# Antibody mutations against a CaMKII association-domain protein

A tryptophan on a strand, with a lysine beside it and a helix close by, marks this binding site. The target is an Actinomycetes protein containing a calcium/calmodulin-dependent protein kinase II (CaMKII) association domain, and the binder is an antibody Fv.

Target sequence: MHKLTVRSIALTAGAIAALTACADPISGVAQDDPPSPEQVGELFDTWNETLATGDPEAVADLYAPDAVLLPTVSNEVRTDRAGIVDYFTGFLPSKPSAVIEQSVVNVLDADSAIDTGVYRFTMNKPEGQEVVDARYTFVYEKRDGKWLIVNHHSSEMPES

Starting binder: VH: QVQLQQPGADLVRPGVSVKLSCKASGYMFTQFDINWVKQRPGQGLEWIGMIDPGNDETRLSQKFKDKATLTVDKSSSTAYMQLSSPTSEDSAVYYCARSYPGSFIFTYWGQGTLVTVSA VL: DIVLTQSPASLTVSLGQRATISCRASKSVYKKDKNYLEWYQQKPGQPPKLLIYRASNLQSGIPARFSGSGSRTDFTLTINPVEADDVATYYCQQSLEEPVTFGGGTKLEIK

In silico complex, binder last:
């Protein structure tokens, strides 16, 4: 009688310990290596490839829900998904395609990285093809196993 | 450059499970789904299922739920499909293909692995 | 499951002519202003290659002589003009729902 009651009480504590033992085995931070600079550069390639789909929702899916976009050709800072979708709805009809001119990648830890540099856009406008250089920053963070853009700044070159 | 690399052929004895590989390169492996597609000689294409390498979630066609097991190894950027208890009906070319998450548009394909289940 | 029926099963055309391949879905593949239908080209010994996505969007790197049209259940792949390099089997695919399904294929031959 007493041995069953004592074991049941111990198993109650053991059940809590078992739940505690399972608390963090899924944490990607503890189990994953940091990305290489080459892998971070591949995130840009994904972003550029996604522009070619012409789908603003597909592009916005690369951004975190709380991402901030500071686009080159808009005075409005985009602070939510609707604002980011709105920006790309206006941008993608020009069929933009970018080439990296300069890229400097800083891997901050296993879950965060920054890609900074210069890209050159080729765009198709009603008046003809346009080529624009811009300076950029992409800040990436891994969330739930996926790398997302949490900040993207793009600015004109200060002089032509 | 995005590539999905598969071995060209695998000769399999009946009943002996086989594990097919698909090594991804040129992109961040966790960012896209890996799909598997079967093509028997002289027949069309059959979707087997997909795996999300970011969280290991899988979805399988009902036809294949007891035949195929999909896994990934993130450290080697490699997706795997295991065929259990192969029969002659499993002799086919098996492709891996990449798609955006939640999409079934297959933009990049491996060269396929010809699986031959010997009689 | 959405069944895709391609016609014709086989098509022979002369170089420089127009080839037209039909795909009919057993259920509409239209959702939220998009038609979830793809076209692939497959040459012997090669994997399928994406030509057209969402019924009418030309994949990057595919020649403009390939085009897609149609809506809901009836879709067409057009090759104009046909070139020797186009000898292949063409598949439609629906991307709307699981299980993902493909058409039976249309084999294109020259002359």

Numbering runs sequentially along each chain, not by an antibody scheme. All structures and binding effects here are computed: plausible guesses, not measurements.

At the start, heavy Met28 and Gln31 rest against target Trp147 and Leu43, while heavy Phe32 and Tyr100 meet target Thr46 and Thr50 on the helix. Salt bridges join heavy Asp52, Lys74 and Arg98 to target Lys146, Asp32 and Glu49, respectively, and light Lys34 and Arg54 to target Asp55. Each mutant is made from and compared with the current lead, initially this design.

## Heavy p.Tyr100Leu/p.Pro101Ala, light p.Glu98Leu

After these mutations, how well does the antibody bind? Probably far less well than before.

In CDR-H3, leucine cannot make the hydrogen bond from heavy Tyr100 to target Thr50. Heavy Pro101 only grazes target Lys146, and light Glu98 has no lasting partner. The mutant yields no reliable pose, so the cause stays open.

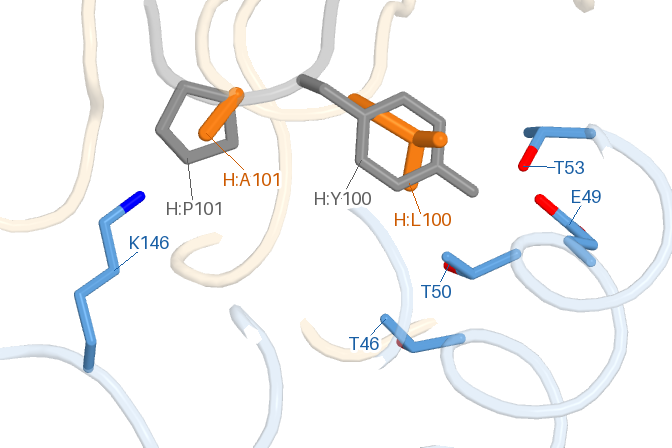
Heavy p.Tyr100Leu/p.Pro101Ala near target Thr50 and Lys146, with old side chains gray, new ones orange and target residues blue. Here and below, any dashes link polar atoms that lie close in one sampled model; some don't hold up in repeat predictions, and the text doesn't count them.

## Heavy p.Gln31Glu/p.Arg98Tyr, light p.Arg54His

Are these mutations worth making? Probably not; binding is predicted to fall sharply.

The arginines that pair with target Glu49 and Asp55 are removed, and heavy Gln31, which hydrogen-bonds to the target Trp147 backbone, becomes an acid. A more negative binder may suit this acidic surface poorly, though no dependable pose shows it.

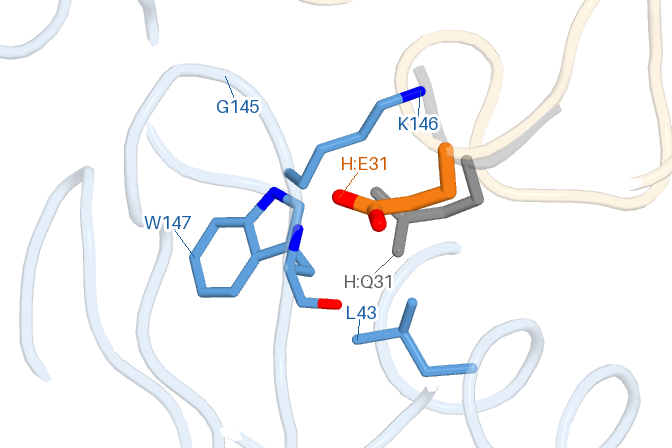
Heavy p.Gln31Glu, overlaid on the earlier pose, near target Leu43 and Trp147.

## Heavy p.Asp52Tyr/p.Gly54Thr, light p.Tyr53Leu

Does this mutant bind more poorly than the current lead, as a colleague thinks? Yes, far more poorly, by prediction.

Heavy position 52 in CDR-H2 loses the charge that pairs with target Lys146, and nearby heavy Gly54 gains bulk. Light framework position 53 loses the tyrosine that bonds to the target Thr53 backbone. Any of these could matter; the mutant cannot be placed confidently.

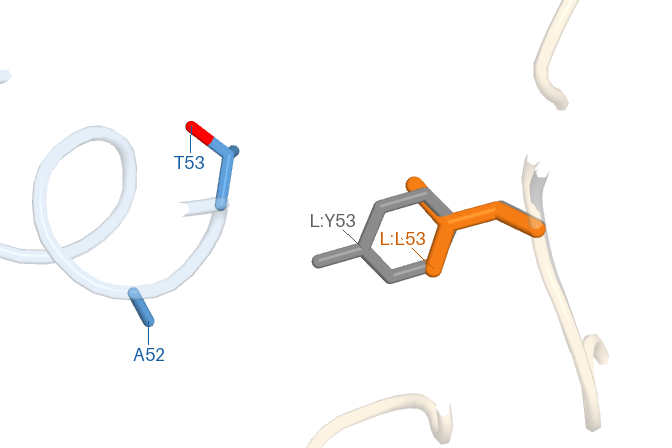
Light p.Tyr53Leu, overlaid on the earlier pose, beside target Ala52 and Thr53.

## Heavy p.Phe104Pro

How well does the antibody bind with this proline? Probably better than before, and the mutant becomes the current lead.

Neither residue touches the target steadily, so contacts do not explain the gain. Proline may restrict CDR-H3 to a useful shape.

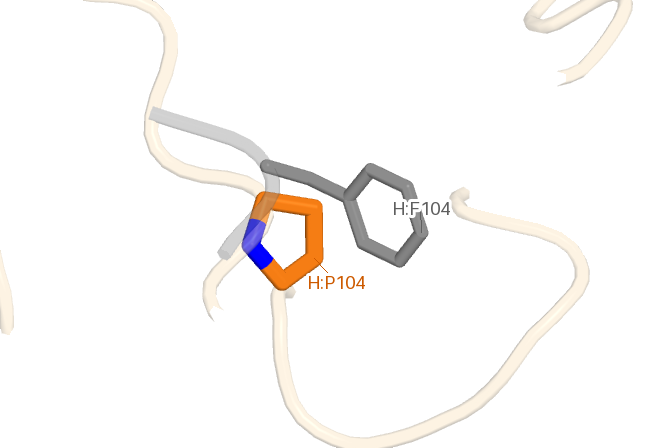
Heavy p.Phe104Pro, with no target residue close enough to draw.

## Heavy p.Tyr100Asn/p.Pro101Asp, light p.Tyr53Ser

Is this combination worthwhile? Probably not; a large loss of binding is predicted.

Heavy Asp101 and Gln31 now lean on target Lys146. However, the small polar replacements give up the tyrosines' packing and hydrogen bonds at target Thr50 and Thr53, and light Lys34 loses its salt bridge. Those losses plausibly outweigh the gain.

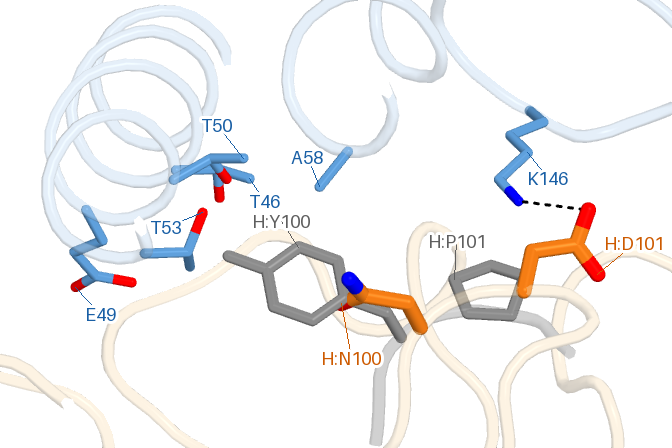
Heavy p.Tyr100Asn/p.Pro101Asp near target Thr50, Ala58 and Lys146.

## Heavy p.Tyr27Asn/p.Gly54Val/p.Tyr100Val

Is it true that this mutant binds more weakly than the current lead? Yes, predicted binding is much weaker.

Valine cannot reproduce the hydrogen bond from heavy Tyr100 to target Thr50. Heavy Tyr27 only brushes target Glu42, and heavy Gly54 skims target Asp144 and Gly145. No trustworthy pose emerges, and the three effects cannot be separated.

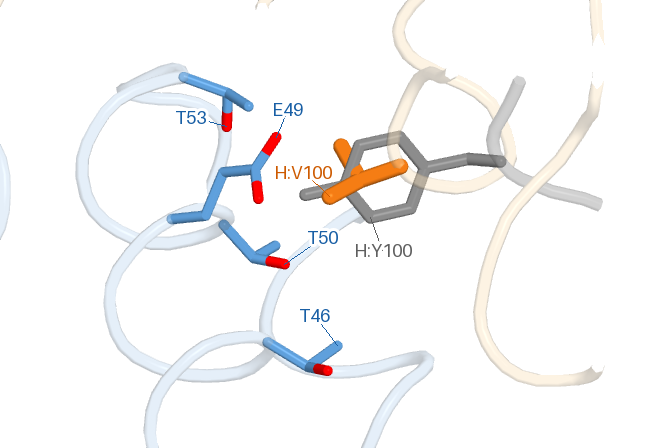
Heavy p.Tyr100Val near target Glu49, Thr50 and Thr53.

## Heavy p.Phe32Leu

How does binding fare after this CDR-H1 mutation? It is probably far weaker.

Leucine still meets target Thr46, but heavy Tyr100 loses its hydrogen bond to target Thr50, and heavy Lys74 its salt bridge. New contacts with target Ala52, Thr53 and Lys146 apparently fail to compensate. The smaller side chain may fit poorly with its present neighbours.

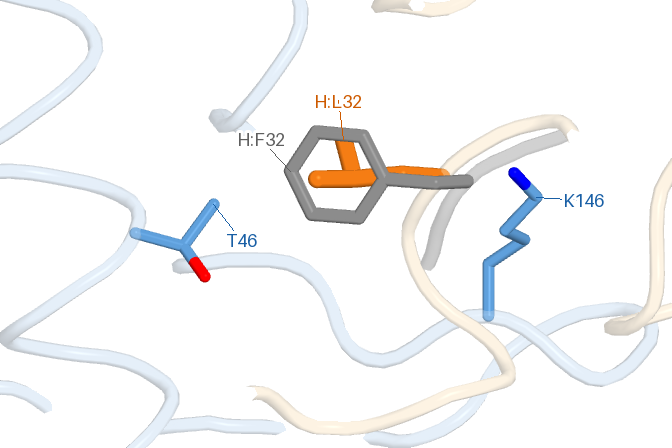
Heavy p.Phe32Leu near target Thr46 and Lys146.

## Heavy p.Tyr27Ser

Is serine worth having here? Probably not; binding is expected to drop steeply.

The faint contact between heavy Tyr27 and target Glu42 hardly explains why no reliable pose remains. The ring may instead support CDR-H1, which carries heavy Met28 and Gln31.

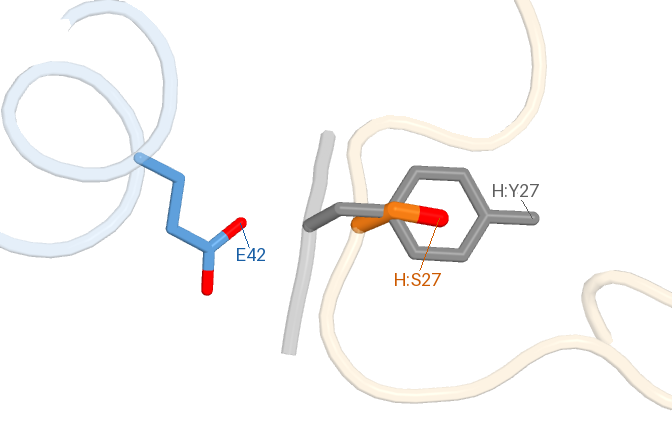
Heavy p.Tyr27Ser beside target Glu42.

## Heavy p.Phe32Leu/p.Asp33Asn/p.Tyr100Phe

Would a colleague be justified in calling this mutant weaker than the current lead? Yes, it is predicted to bind less well.

Heavy Phe100 lies across target Glu49, Thr50 and Thr53 but has no hydroxyl for hydrogen bonding. Heavy Leu32 still touches target Thr46, heavy Asn33 has no steady partner, and heavy Lys74 loses its salt bridge. Broader packing seems insufficient here.

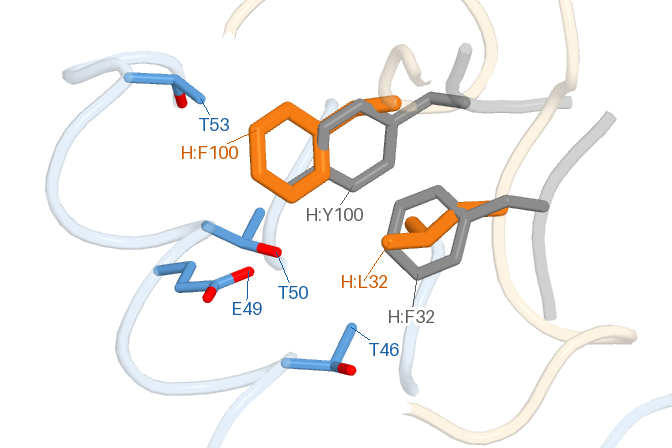
Heavy p.Phe32Leu/p.Tyr100Phe near target Thr46, Glu49, Thr50 and Thr53.

## Heavy p.Tyr100Ile/p.Ser103Arg/p.Thr107Asp

After these CDR-H3 mutations, how well does the antibody bind? Probably much less well.

Heavy Arg103 gains salt bridges to target Asp55 and Asp61. But heavy Ile100 scarcely reaches the helix, and heavy Asp107 puts a negative charge near target Glu49, which loses its hydrogen bond to heavy Tyr108. Repulsion and lost packing may dominate.

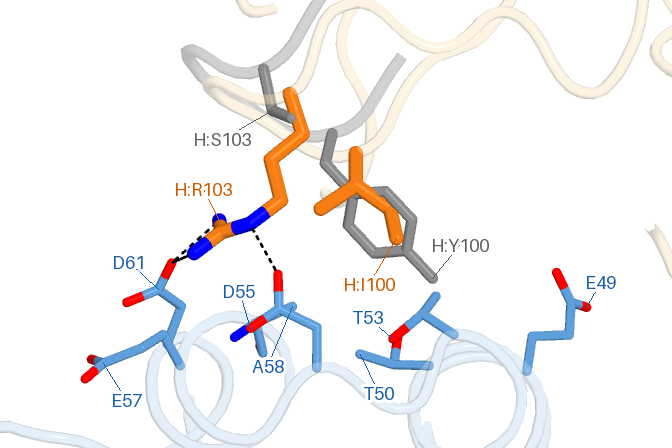
Heavy p.Tyr100Ile/p.Ser103Arg near target Thr50, Asp55 and Asp61.

## Heavy p.Phe32Leu/p.Tyr100Leu/p.Pro101Ala

Is this trio worth making? Probably, yes. A gain in binding is predicted, and it becomes the current lead.

The pose shifts: heavy Leu100 settles against target Glu49 and Thr53, heavy Ala101 takes over target Thr50, and light Lys34 bonds to the target Gly54 backbone. Heavy Thr30, Lys74 and Tyr108 lose polar contacts. Each mutation has appeared in a poorer mutant, so these smaller side chains may fit the helix only in combination, perhaps helped by heavy Pro104.

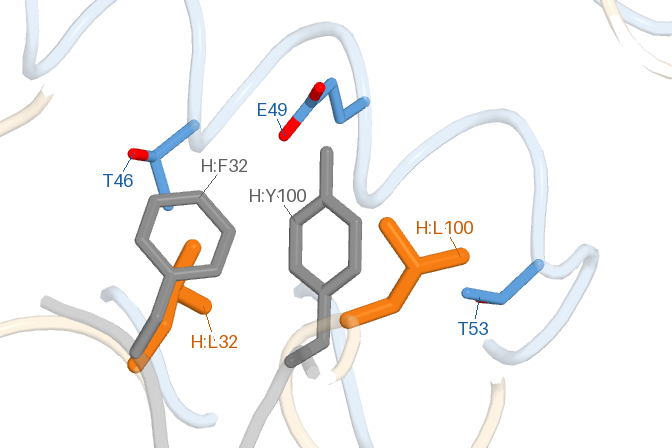
Heavy p.Phe32Leu/p.Tyr100Leu near target Thr46, Glu49 and Thr53, with the old binder overlaid on the new pose.

## Heavy p.Gly54Ala, light p.Lys32Asn/p.Lys34Asn

Does this mutant bind more poorly, as a colleague thinks? No, predicted binding is comparable, and the current lead stays.

Heavy Ala54 gains packing against target Lys146, and heavy Thr30 bonds to the target Gly145 backbone. Light Asn34 gives up the hydrogen bond to target Gly54, while light position 32 remains unengaged. Gains and losses may cancel.

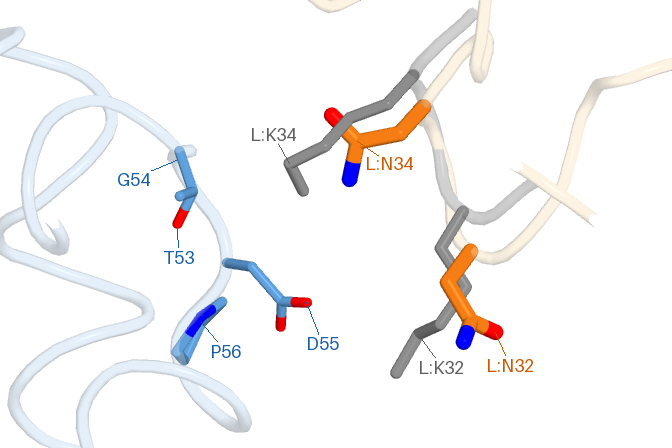
Light p.Lys32Asn/p.Lys34Asn near target Gly54 and Asp55.

## Light p.Lys31Asp

How well does the antibody bind after this charge reversal? Probably about as well as before, and the mutation is not kept.

Neither side chain at this CDR-L1 position engages the target steadily, which likely explains the tolerance.

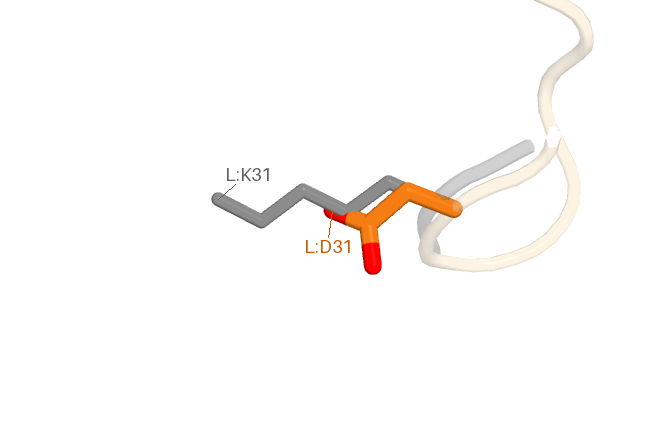
Light p.Lys31Asp, with no target residue near enough to show.

## Heavy p.Thr107Leu, light p.Lys34Phe/p.Glu98Leu

Are these hydrophobic replacements worthwhile? Probably, yes. Stronger binding is predicted, making this the current lead.

Light Phe34 rests against target Asp55, replacing the lysine's contacts with target Gly54. Light Tyr53 now bonds to the target Ala52 backbone and presses on target Thr53. Neither new leucine holds a target contact, but indirect effects are possible, so the credit belongs to the set.

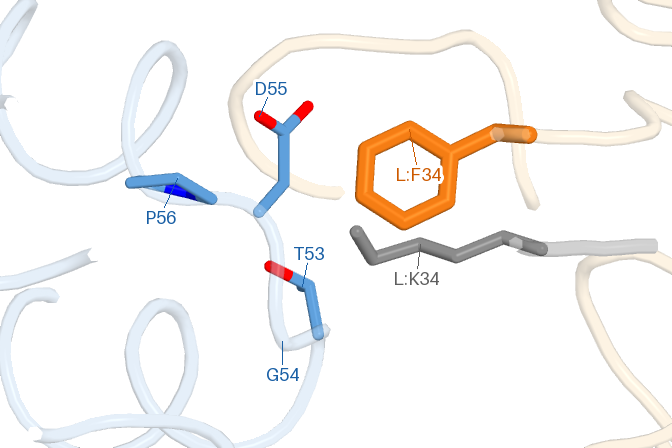
Light p.Lys34Phe near target Gly54 and Asp55.

## Heavy p.Leu100Phe, light p.Phe34Lys/p.Tyr36Leu

Is it true that this mutant binds less well than the current lead? Yes, the predicted loss is large.

Light Lys34 regains its salt bridge to target Asp55, while light position 36 loses its glancing contact there. The pose shifts, and heavy Phe100 covers target Thr50 in place of heavy Ala101. The larger ring may undo the fit along the helix.

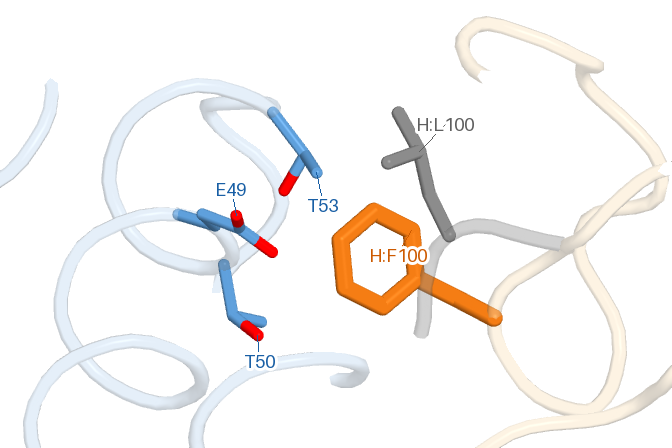
Heavy p.Leu100Phe beside target Glu49, Thr50 and Thr53.

## Heavy p.Met28Ser/p.Leu32Phe, light p.Phe34Tyr

How well does this mutant bind? Probably far less well than the current lead.

Serine is likely too short to replace heavy Met28 against target Gln39, Leu43 and Trp147. The restored ring at heavy position 32 or the added hydroxyl at light position 34 could also contribute; no convincing pose settles it.

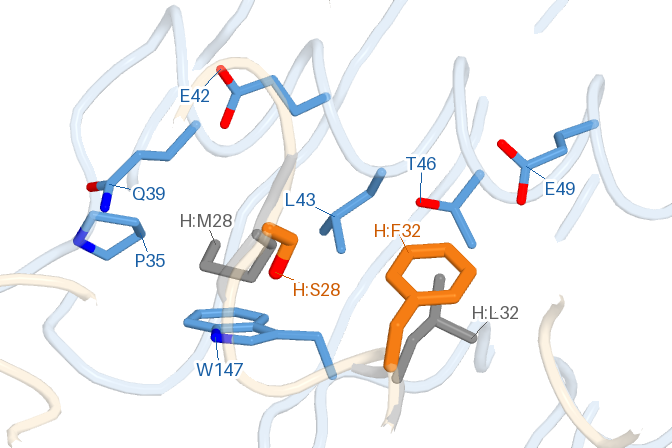
Heavy p.Met28Ser/p.Leu32Phe, overlaid on the earlier pose, near target Gln39, Leu43, Thr46 and Trp147.

## What the target wants

The best design combines heavy p.Phe32Leu/p.Tyr100Leu/p.Pro101Ala/p.Phe104Pro/p.Thr107Leu with light p.Lys34Phe/p.Glu98Leu. It has a confidently modelled interface and is predicted to bind far better than the start.

Final binder: VH: QVQLQQPGADLVRPGVSVKLSCKASGYMFTQLDINWVKQRPGQGLEWIGMIDPGNDETRLSQKFKDKATLTVDKSSSTAYMQLSSPTSEDSAVYYCARSLAGSPIFLYWGQGTLVTVSA VL: DIVLTQSPASLTVSLGQRATISCRASKSVYKKDFNYLEWYQQKPGQPPKLLIYRASNLQSGIPARFSGSGSRTDFTLTINPVEADDVATYYCQQSLELPVTFGGGTKLEIK

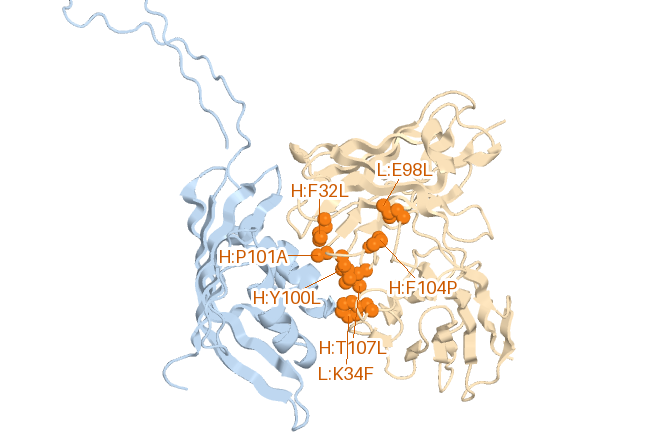
The final complex, with the target pale blue, the binder pale orange and mutated side chains as orange spheres.

The predictions favor a long nonpolar side chain and an amide, heavy Met28 and Gln31, around target Trp147. They keep complementary charges, heavy Asp52 and Arg98, opposite target Lys146 and Glu49, and hydrogen-bond donors, light Tyr53 and Arg54, at the target Ala52 and Thr53 backbone. These positions change only in groups, so their individual importance is inferred.

Along the helix, the favored arrangement is compact and nonpolar: heavy Leu32, Leu100 and Ala101 together, with heavy Pro104 in the loop. Light Phe34 against target Asp55 is favored in company with heavy Leu107 and light Leu98.

The predictions discourage shrinking heavy Tyr27 or introducing heavy Leu32 alone and, less directly, placing an acid near target Glu49. An added salt bridge appears to be a poor trade for disturbed packing on the helix.